Student: The target is a YgjP-like metallopeptidase domain-containing protein from Faecalicoccus: MYLRVKEGKIVVTAPFWASDKQINGFIDKHAEWIQKKLLDKNIFLKDGDTITILGNPFQISFTENLIDIEDHQIWIPNDQKIFQAFLIERTKKYLYSRFQELSSQMQISGIKLKFGFYKTKWGSYHPKTNCIRLNMNLIFTDKECIDAILIHELCHVRFQNHQKEFYQEVEKWMPSYRKAVRRLRTYSIPKIK

The starting design is a 63-residue minibinder: SMAEADAYFSAAFSLLVAMLNDGSLSKEEQQQAEEILKKVLDEYEKAEDEDDKAEQAKGNSFQ

A model of the two together, with the target as the first chain:
């Protein structure tokens, strides 16, 4: 029994003897993989396709000899690894710059910042290593959603749980926090349990 | 180390951009630079995954 994603649809191939319960159990067990594949359907971009980065749409133009970005255009070789590298570099630069601005405003220093592709979280704060980790998929959201995550994690430097005083501090720095979180939930990341 | 992997990745990407936009290199040399970037990206991703696992995501997370 195996799964394929084809044109935004999930195709399951099963033996003729597999029961509906066995097929549904297989789908449930691989739910994270299925969700990730549906979200990654644009990973195979075509020339002239549009991708949204930091809330702004960009049109992709494939080239052999250029990597560049302007207001509404990206020129890049037609290679998925090169495109991934481009997104990683751009995401890290934006998230790090915004982190420095917000941490300075909040008078928080000494925090290490790391990045990754996470399946179950947009960000986290790790007090033992004094480190904030950010999901690079934030690049596909918008700047206000990114601020909400950054301020949330920075507030964990002072409040390690999600009690009332934590959210009072978050909303002090970002009055629009709740609105941004509601919008962030319209963006999907793959989740495991 | 993750700091070394991050530095190598940033350097490799910057080099590829410079080589592609310069136009002075052969197509074979550009292809070699692209392959180097892909290898460095793979090592960067491995280093990040190992670093995350070693830290064990015990922090307060936003889901």
């Amino acid at each position: 029994m195996y799964l394929r994603v084809k044109e935004g649809k999930i195709v399951v191939t099963a033996p003729f003897w597999a029961s509906d319960k066995q097929i549904n159990g297989f789908i449930d067990k691989h739910a994270e993989w299925i969700q990730k594949k549906l979200l990654d359907k644009n990973i195979f971009l075509k020339d002239g396709d549009t991708i949204t980065i930091l809330g702004n749409p960009f049109q992709i133009s494939f080239t052999e000899n250029l990597i560049d970005i302007e207001d509404h255009q990206i020129w890049i070789p037609n290679d998925q690894k090169i495109f991934q590298a481009f997104l990683i570099e751009r995401t890290k630069k934006y998230l790090y710059s915004r982190f420095q601005e917000l941490s300075s405003q909040m008078q928080i220093s000494g925090i290490k910042l790391k990045f990754g592709f996470y399946k179950t979280k947009w960000g986290s704060y790790h007090p033992k290593t004094n480190c904030i980790r950010l999901n690079m998929n934030l690049i596909f959201t918008d700047k206000e959603c990114i601020d909400a995550i950054l301020i949330h994690e920075l507030c964990h430097v002072r409040f390690q749980n999600h009690q009332k005083e934590f959210y009072q501090e978050v909303e002090k720095w970002m009055p629009s926090y709740r609105k941004a979180v509601r919008r962030l939930r319209t963006y999907s990341i793959p989740k495991i349990k | 180390s993750m700091a070394e992997a991050d530095a190598y990745f940033s350097a490799a990407f910057s080099l590829l951009v410079a080589m592609l936009n310069d136009g002075s290199l052969s197509k074979e040399e550009q292809q070699q630079a692209e392959e180097i970037l892909k290898k460095v990206l793979d090592e960067y991703e491995k280093a990040e995954d190992e670093d995350d696992k070693a830290e064990q995501a015990k922090g307060n997370s936003f889901q």

Where does it sit?

Tutor: Its two helices cover the target's E64–I67 loop and a helical surface from K81 to K92, reaching K114 and R133 on the target's strands. All structures and binding effects here are computed, with none tested by experiment.

Student: What does E48L+F62L do? Binder E48 touches target F115, G116, Y118 and R133, while binder F62 makes a backbone hydrogen bond with target G123.

Tutor: Computed binding goes up sharply, and this mutant becomes the parent sequence. L48 rests against target F117, and L62 has no stable contact. A nonpolar side chain may suit that aromatic neighbor better than a charge, though neither mutation is tested alone.

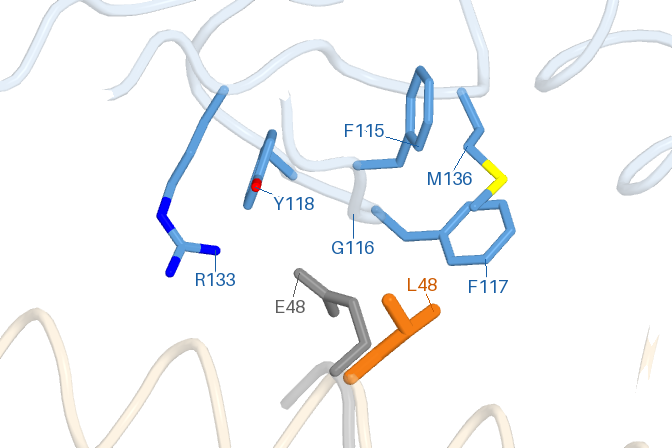
E48L near target F117, Y118 and R133, with the old side chain gray, the new one orange and target residues blue. Dashes in these pictures mark polar contacts in a single prediction; the description keeps to bonds found in a majority of the models.

Student: And F9I+F13W? F9 lies against target A85, I88 and E89, and F13 against target I67, A85, F86 and E89.

Tutor: It is predicted to bind more weakly, so the parent sequence stays. W13 keeps the same partners, but I9 only grazes target E89 and K92. Isoleucine may cover this helix less well than a ring, although tryptophan's bulk could also contribute.

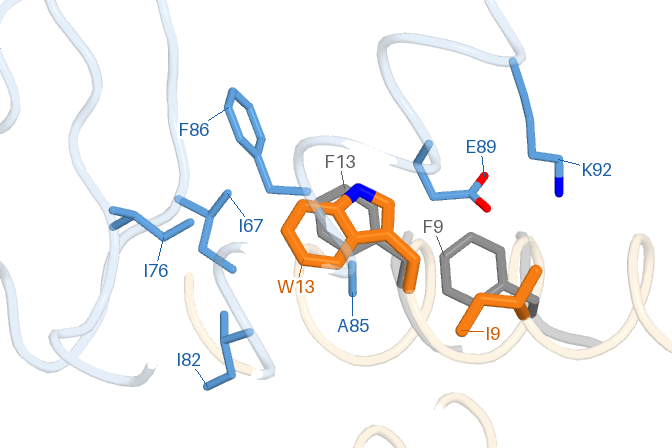
F9I+F13W beside target I67, A85, F86, E89 and K92.

Student: What about F9G+D52H? It removes that same F9 ring, along with D52, which forms a salt bridge to target R133.

Tutor: The pair is computed to be strongly unfavorable and is dropped. The binder cannot be placed reliably, so new contacts are unknown. Glycine offers no side chain for packing and tends to destabilize helices; losing the salt bridge may add to that.

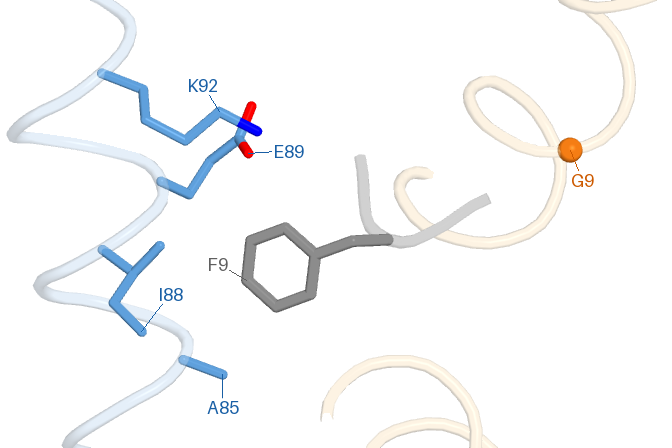
F9G overlaid on the parent pose, near target A85, I88 and E89.

Student: How does L16Y+E45P fare? L16 touches target I67 and I82, and E45 hydrogen-bonds to target Q84.

Tutor: Computed binding is about unchanged, and the parent sequence stays. Y16 keeps both partners, while P45 has no lasting contact. The hydrogen bond seems dispensable, but the contacts don't explain why a helix tolerates proline here.

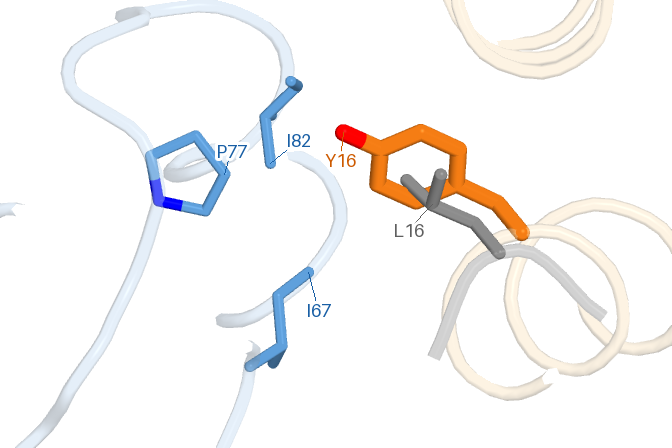
L16Y beside target I67, P77 and I82.

Student: And S10V+N21D? S10 hydrogen-bonds to target E89, while N21 touches target L66 and bonds to the backbone of target I67.

Tutor: Computed binding drops steeply, so neither is kept. No dependable pose emerges. Valine lacks serine's hydroxyl, and aspartate cannot donate a hydrogen bond as asparagine can, so either could be responsible.

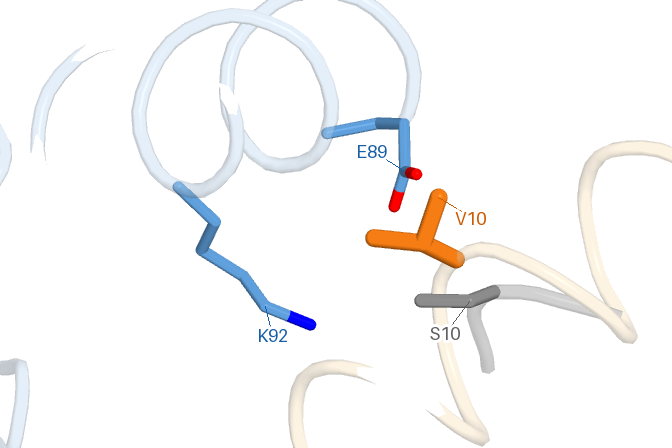
S10V overlaid on the parent pose, near target E89 and K92.

Student: What happens with L16K+L20H? L16 sits against target I67 and I82, and L20 against target N65, L66, I67 and P77.

Tutor: This mutant is predicted to bind far more weakly and is set aside. Its placement is uncertain, but charged or polar groups probably fit poorly against this largely nonpolar patch.

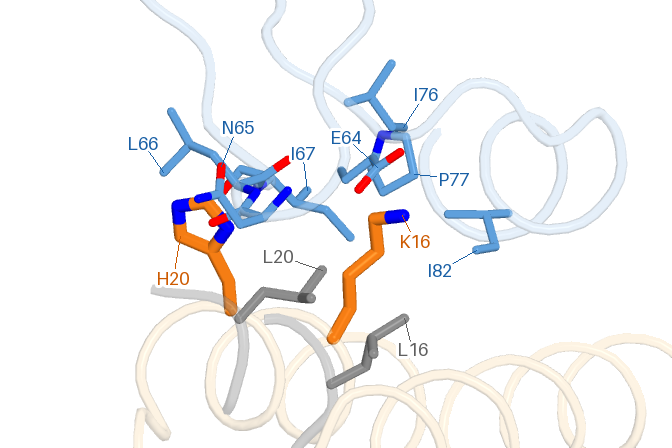
L16K+L20H overlaid on the parent pose, near target N65, I67, P77 and I82.

Student: And E34D+E45W? E34 leans on target I82, and E45 has that bond to target Q84.

Tutor: Computed binding goes down, leaving the parent sequence in place. W45 reaches target I88 and F117, but D34 hardly meets target I82. Shortening residue 34 may cost more than the tryptophan adds.

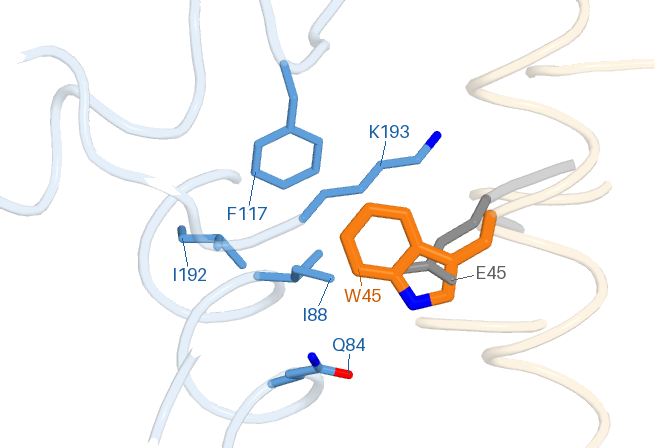
E45W near target Q84, I88 and F117.

Student: What about N21A+E55D? N21 contacts target L66 and I67, and E55 contacts target H126, T129 and R133.

Tutor: Predicted binding holds level, and neither is adopted. A21 loses the loop contacts, while D55 retains only target R133, salt bridge included. The asparagine therefore looks dispensable, suggesting that S10V+N21D suffers from the valine or the added charge.

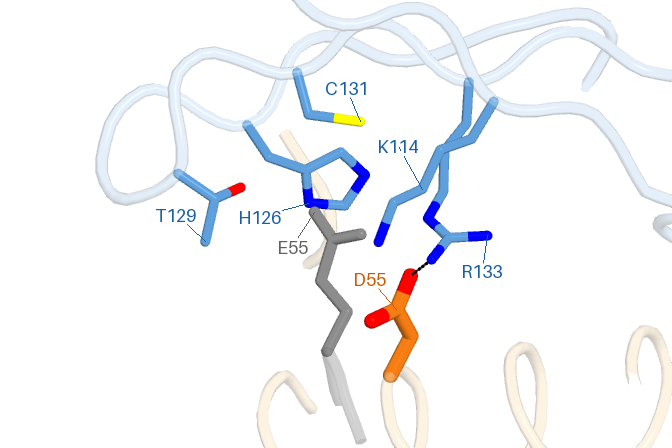
E55D near target H126, T129 and R133.

Student: How about L20M+E34R? L20 covers target N65 through I67 plus P77, and E34 touches target I82.

Tutor: It is predicted to bind more tightly and becomes the parent sequence. M20 keeps target N65 and I67. R34 lies along target P77 and I82, hydrogen-bonding to target N65 and the backbone of target E64. Arginine's reach and hydrogen-bond donors plausibly suit this loop, though methionine's share cannot be separated.

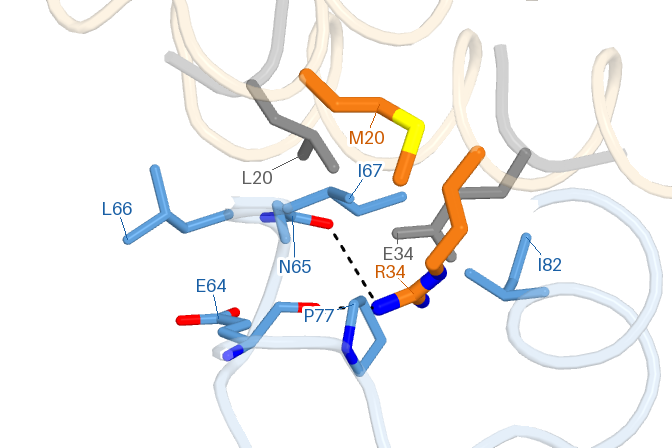
L20M+E34R among target E64, N65, I67, P77 and I82.

Student: And Q31G+D52N? Q31 hydrogen-bonds to target E64, and D52 now just brushes target Y118.

Tutor: The pair is computed to be roughly neutral and is not carried forward. G31 skims target N65, and N52 settles against target Y118. Both positions may matter little, or their effects may cancel.

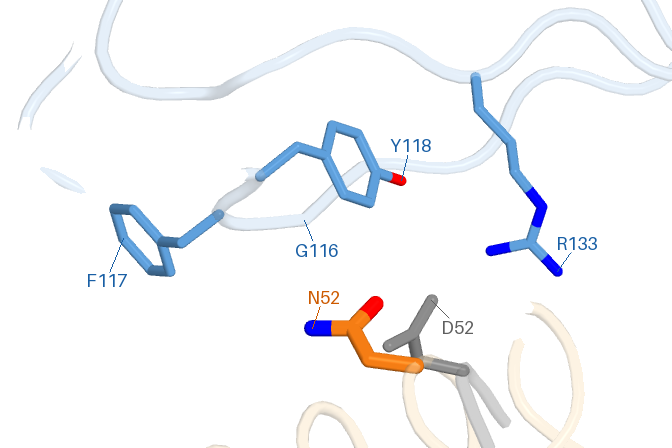
D52N near target F117, Y118 and R133.

Student: What does M20Q+R34T do? M20 touches target N65 and I67, and R34 spans target E64, N65, P77 and I82.

Tutor: Computed binding falls a long way, so M20 and R34 stay. The binder shifts, with Q20 retaining only target N65 and T34 only target I82. Glutamine is probably too polar for target I67, and threonine too short to bond with the loop.

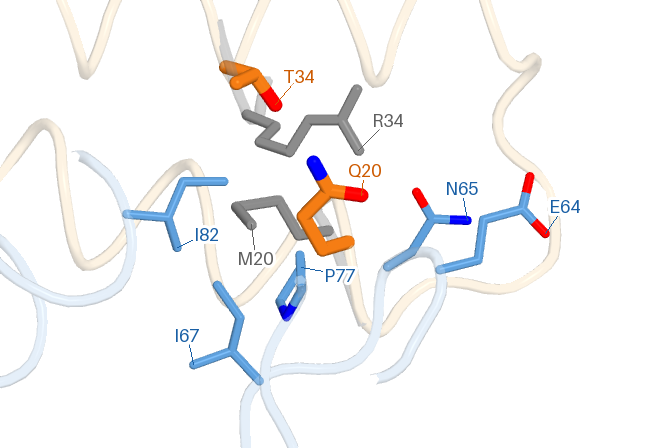
M20Q+R34T near target E64, N65, I67, P77 and I82.

Student: And N60Y+Q63T, in the binder's tail? N60 grazes target H126, and Q63 has no regular partner.

Tutor: There is little predicted change, and the parent sequence stands. Y60 meets target P127, while T63 stays free. A contact from a presumably flexible tail may be worth little.

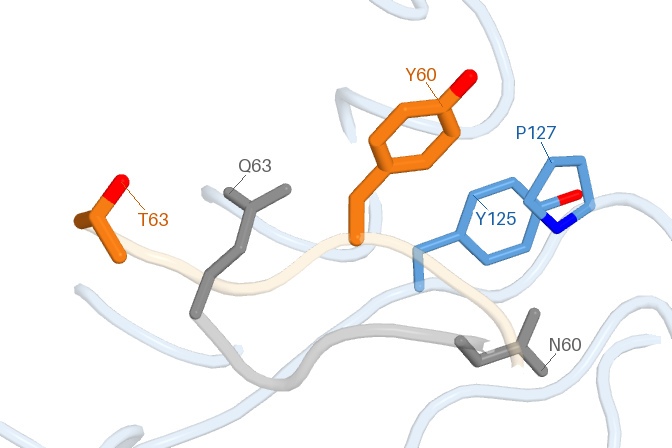
N60Y+Q63T near target Y125 and P127, with the parent overlaid on the mutant's pose.

Student: What about F13L+N21S? F13 rests on target A85, F86 and E89, and N21 still contacts target L66 and I67.

Tutor: It is predicted to bind much more weakly and is discarded. L13 no longer reaches target F86, and S21 lets go of the loop. Since the mutant carrying N21A tolerates losing those loop contacts, the missing aromatic ring is the likelier cause, though it is not isolated.

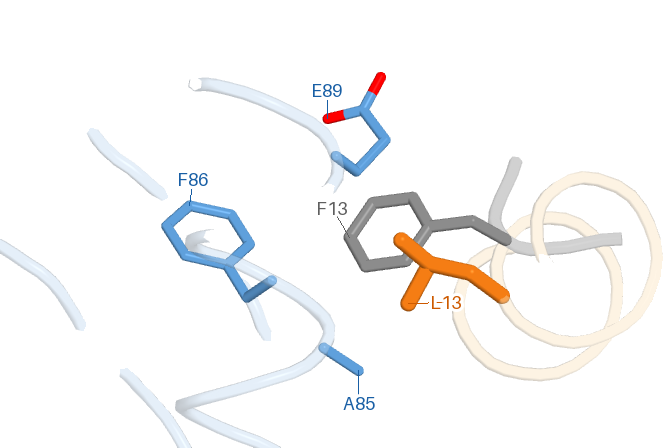
F13L beside target A85, F86 and E89.

Student: And K27L+D51I? K27 forms a salt bridge with target E64, and D51 with target K114 and R133.

Tutor: These mutations are computed to be highly unfavorable, and neither is retained. The binder moves, and neither new side chain finds a stable partner. The charge pairs probably anchor opposite ends of its second helix, which nonpolar residues cannot do against these charged partners.

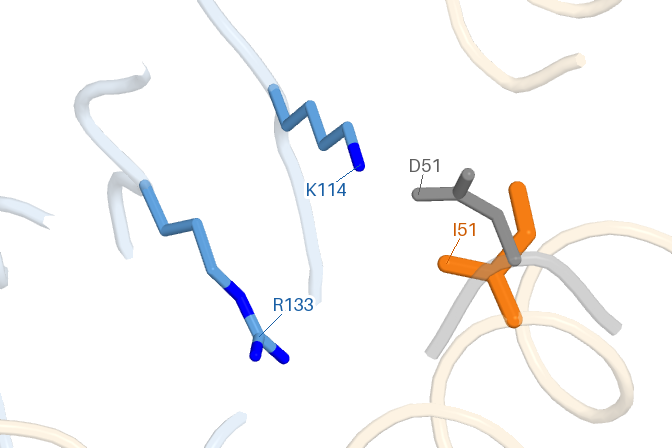
D51I beside target K114 and R133.

Student: How does L48M+Q63Y fare? L48 touches target F117 and M136, while Q63 remains unengaged.

Tutor: Computed binding is essentially the same, so the parent sequence stays. M48 meets target F115 and F117, apparently a comparable nonpolar fit. Y63 gains contacts with target Y125, P127, H156, Q160 and N161, and it is unclear why these bring no net benefit.

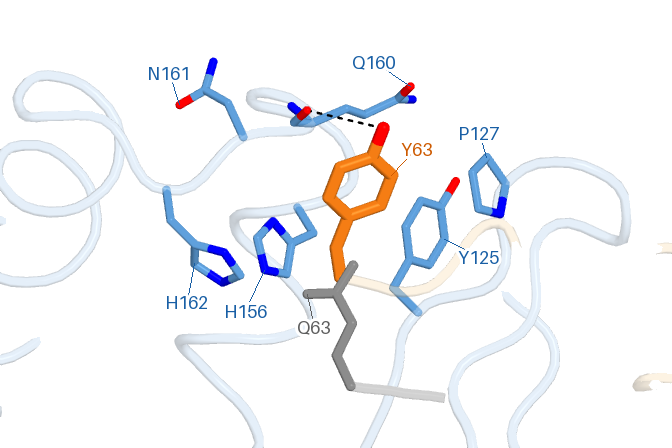
Q63Y near target Y125, P127, H156 and Q160, with the parent overlaid on the mutant's pose.

Student: Which design is best overall?

Tutor: The one carrying L20M+E34R+E48L+F62L, predicted to bind far more tightly than the start: SMAEADAYFSAAFSLLVAMMNDGSLSKEEQQQAREILKKVLDEYEKALDEDDKAEQAKGNSLQ

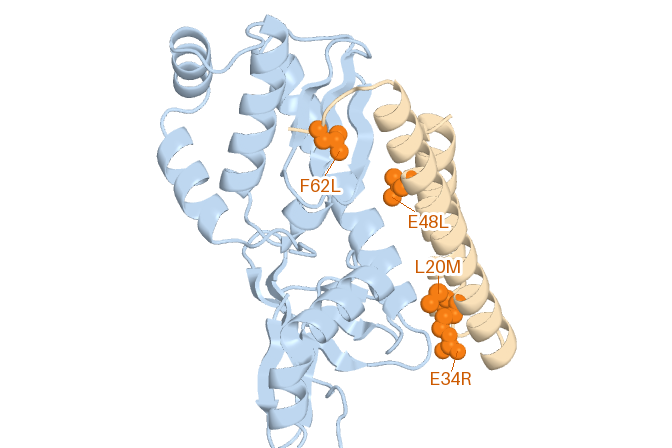
The whole final complex, with the target pale blue, the binder pale orange and side chains that differ from the start as orange spheres.

Student: So what does this target want from a binder?

Tutor: The mutations come in pairs, so individual roles are inferred. On the binder's first helix, the predictions favor phenylalanines at 9 and 13 against the target helix around A85, a small hydrogen-bonding residue at 10, and largely nonpolar side chains at 16 and 20 near target I67. On the second, they favor arginine at 34 reaching the target's loop, leucine or methionine at 48 against target F117, and complementary charges at the ends: K27 for target E64, and D51 for target K114 and R133.

They argue against shrinking the aromatic rings, shortening residue 34, making 16 and 20 strongly polar, or making the charged anchors nonpolar. Extra tail contacts show no predicted advantage.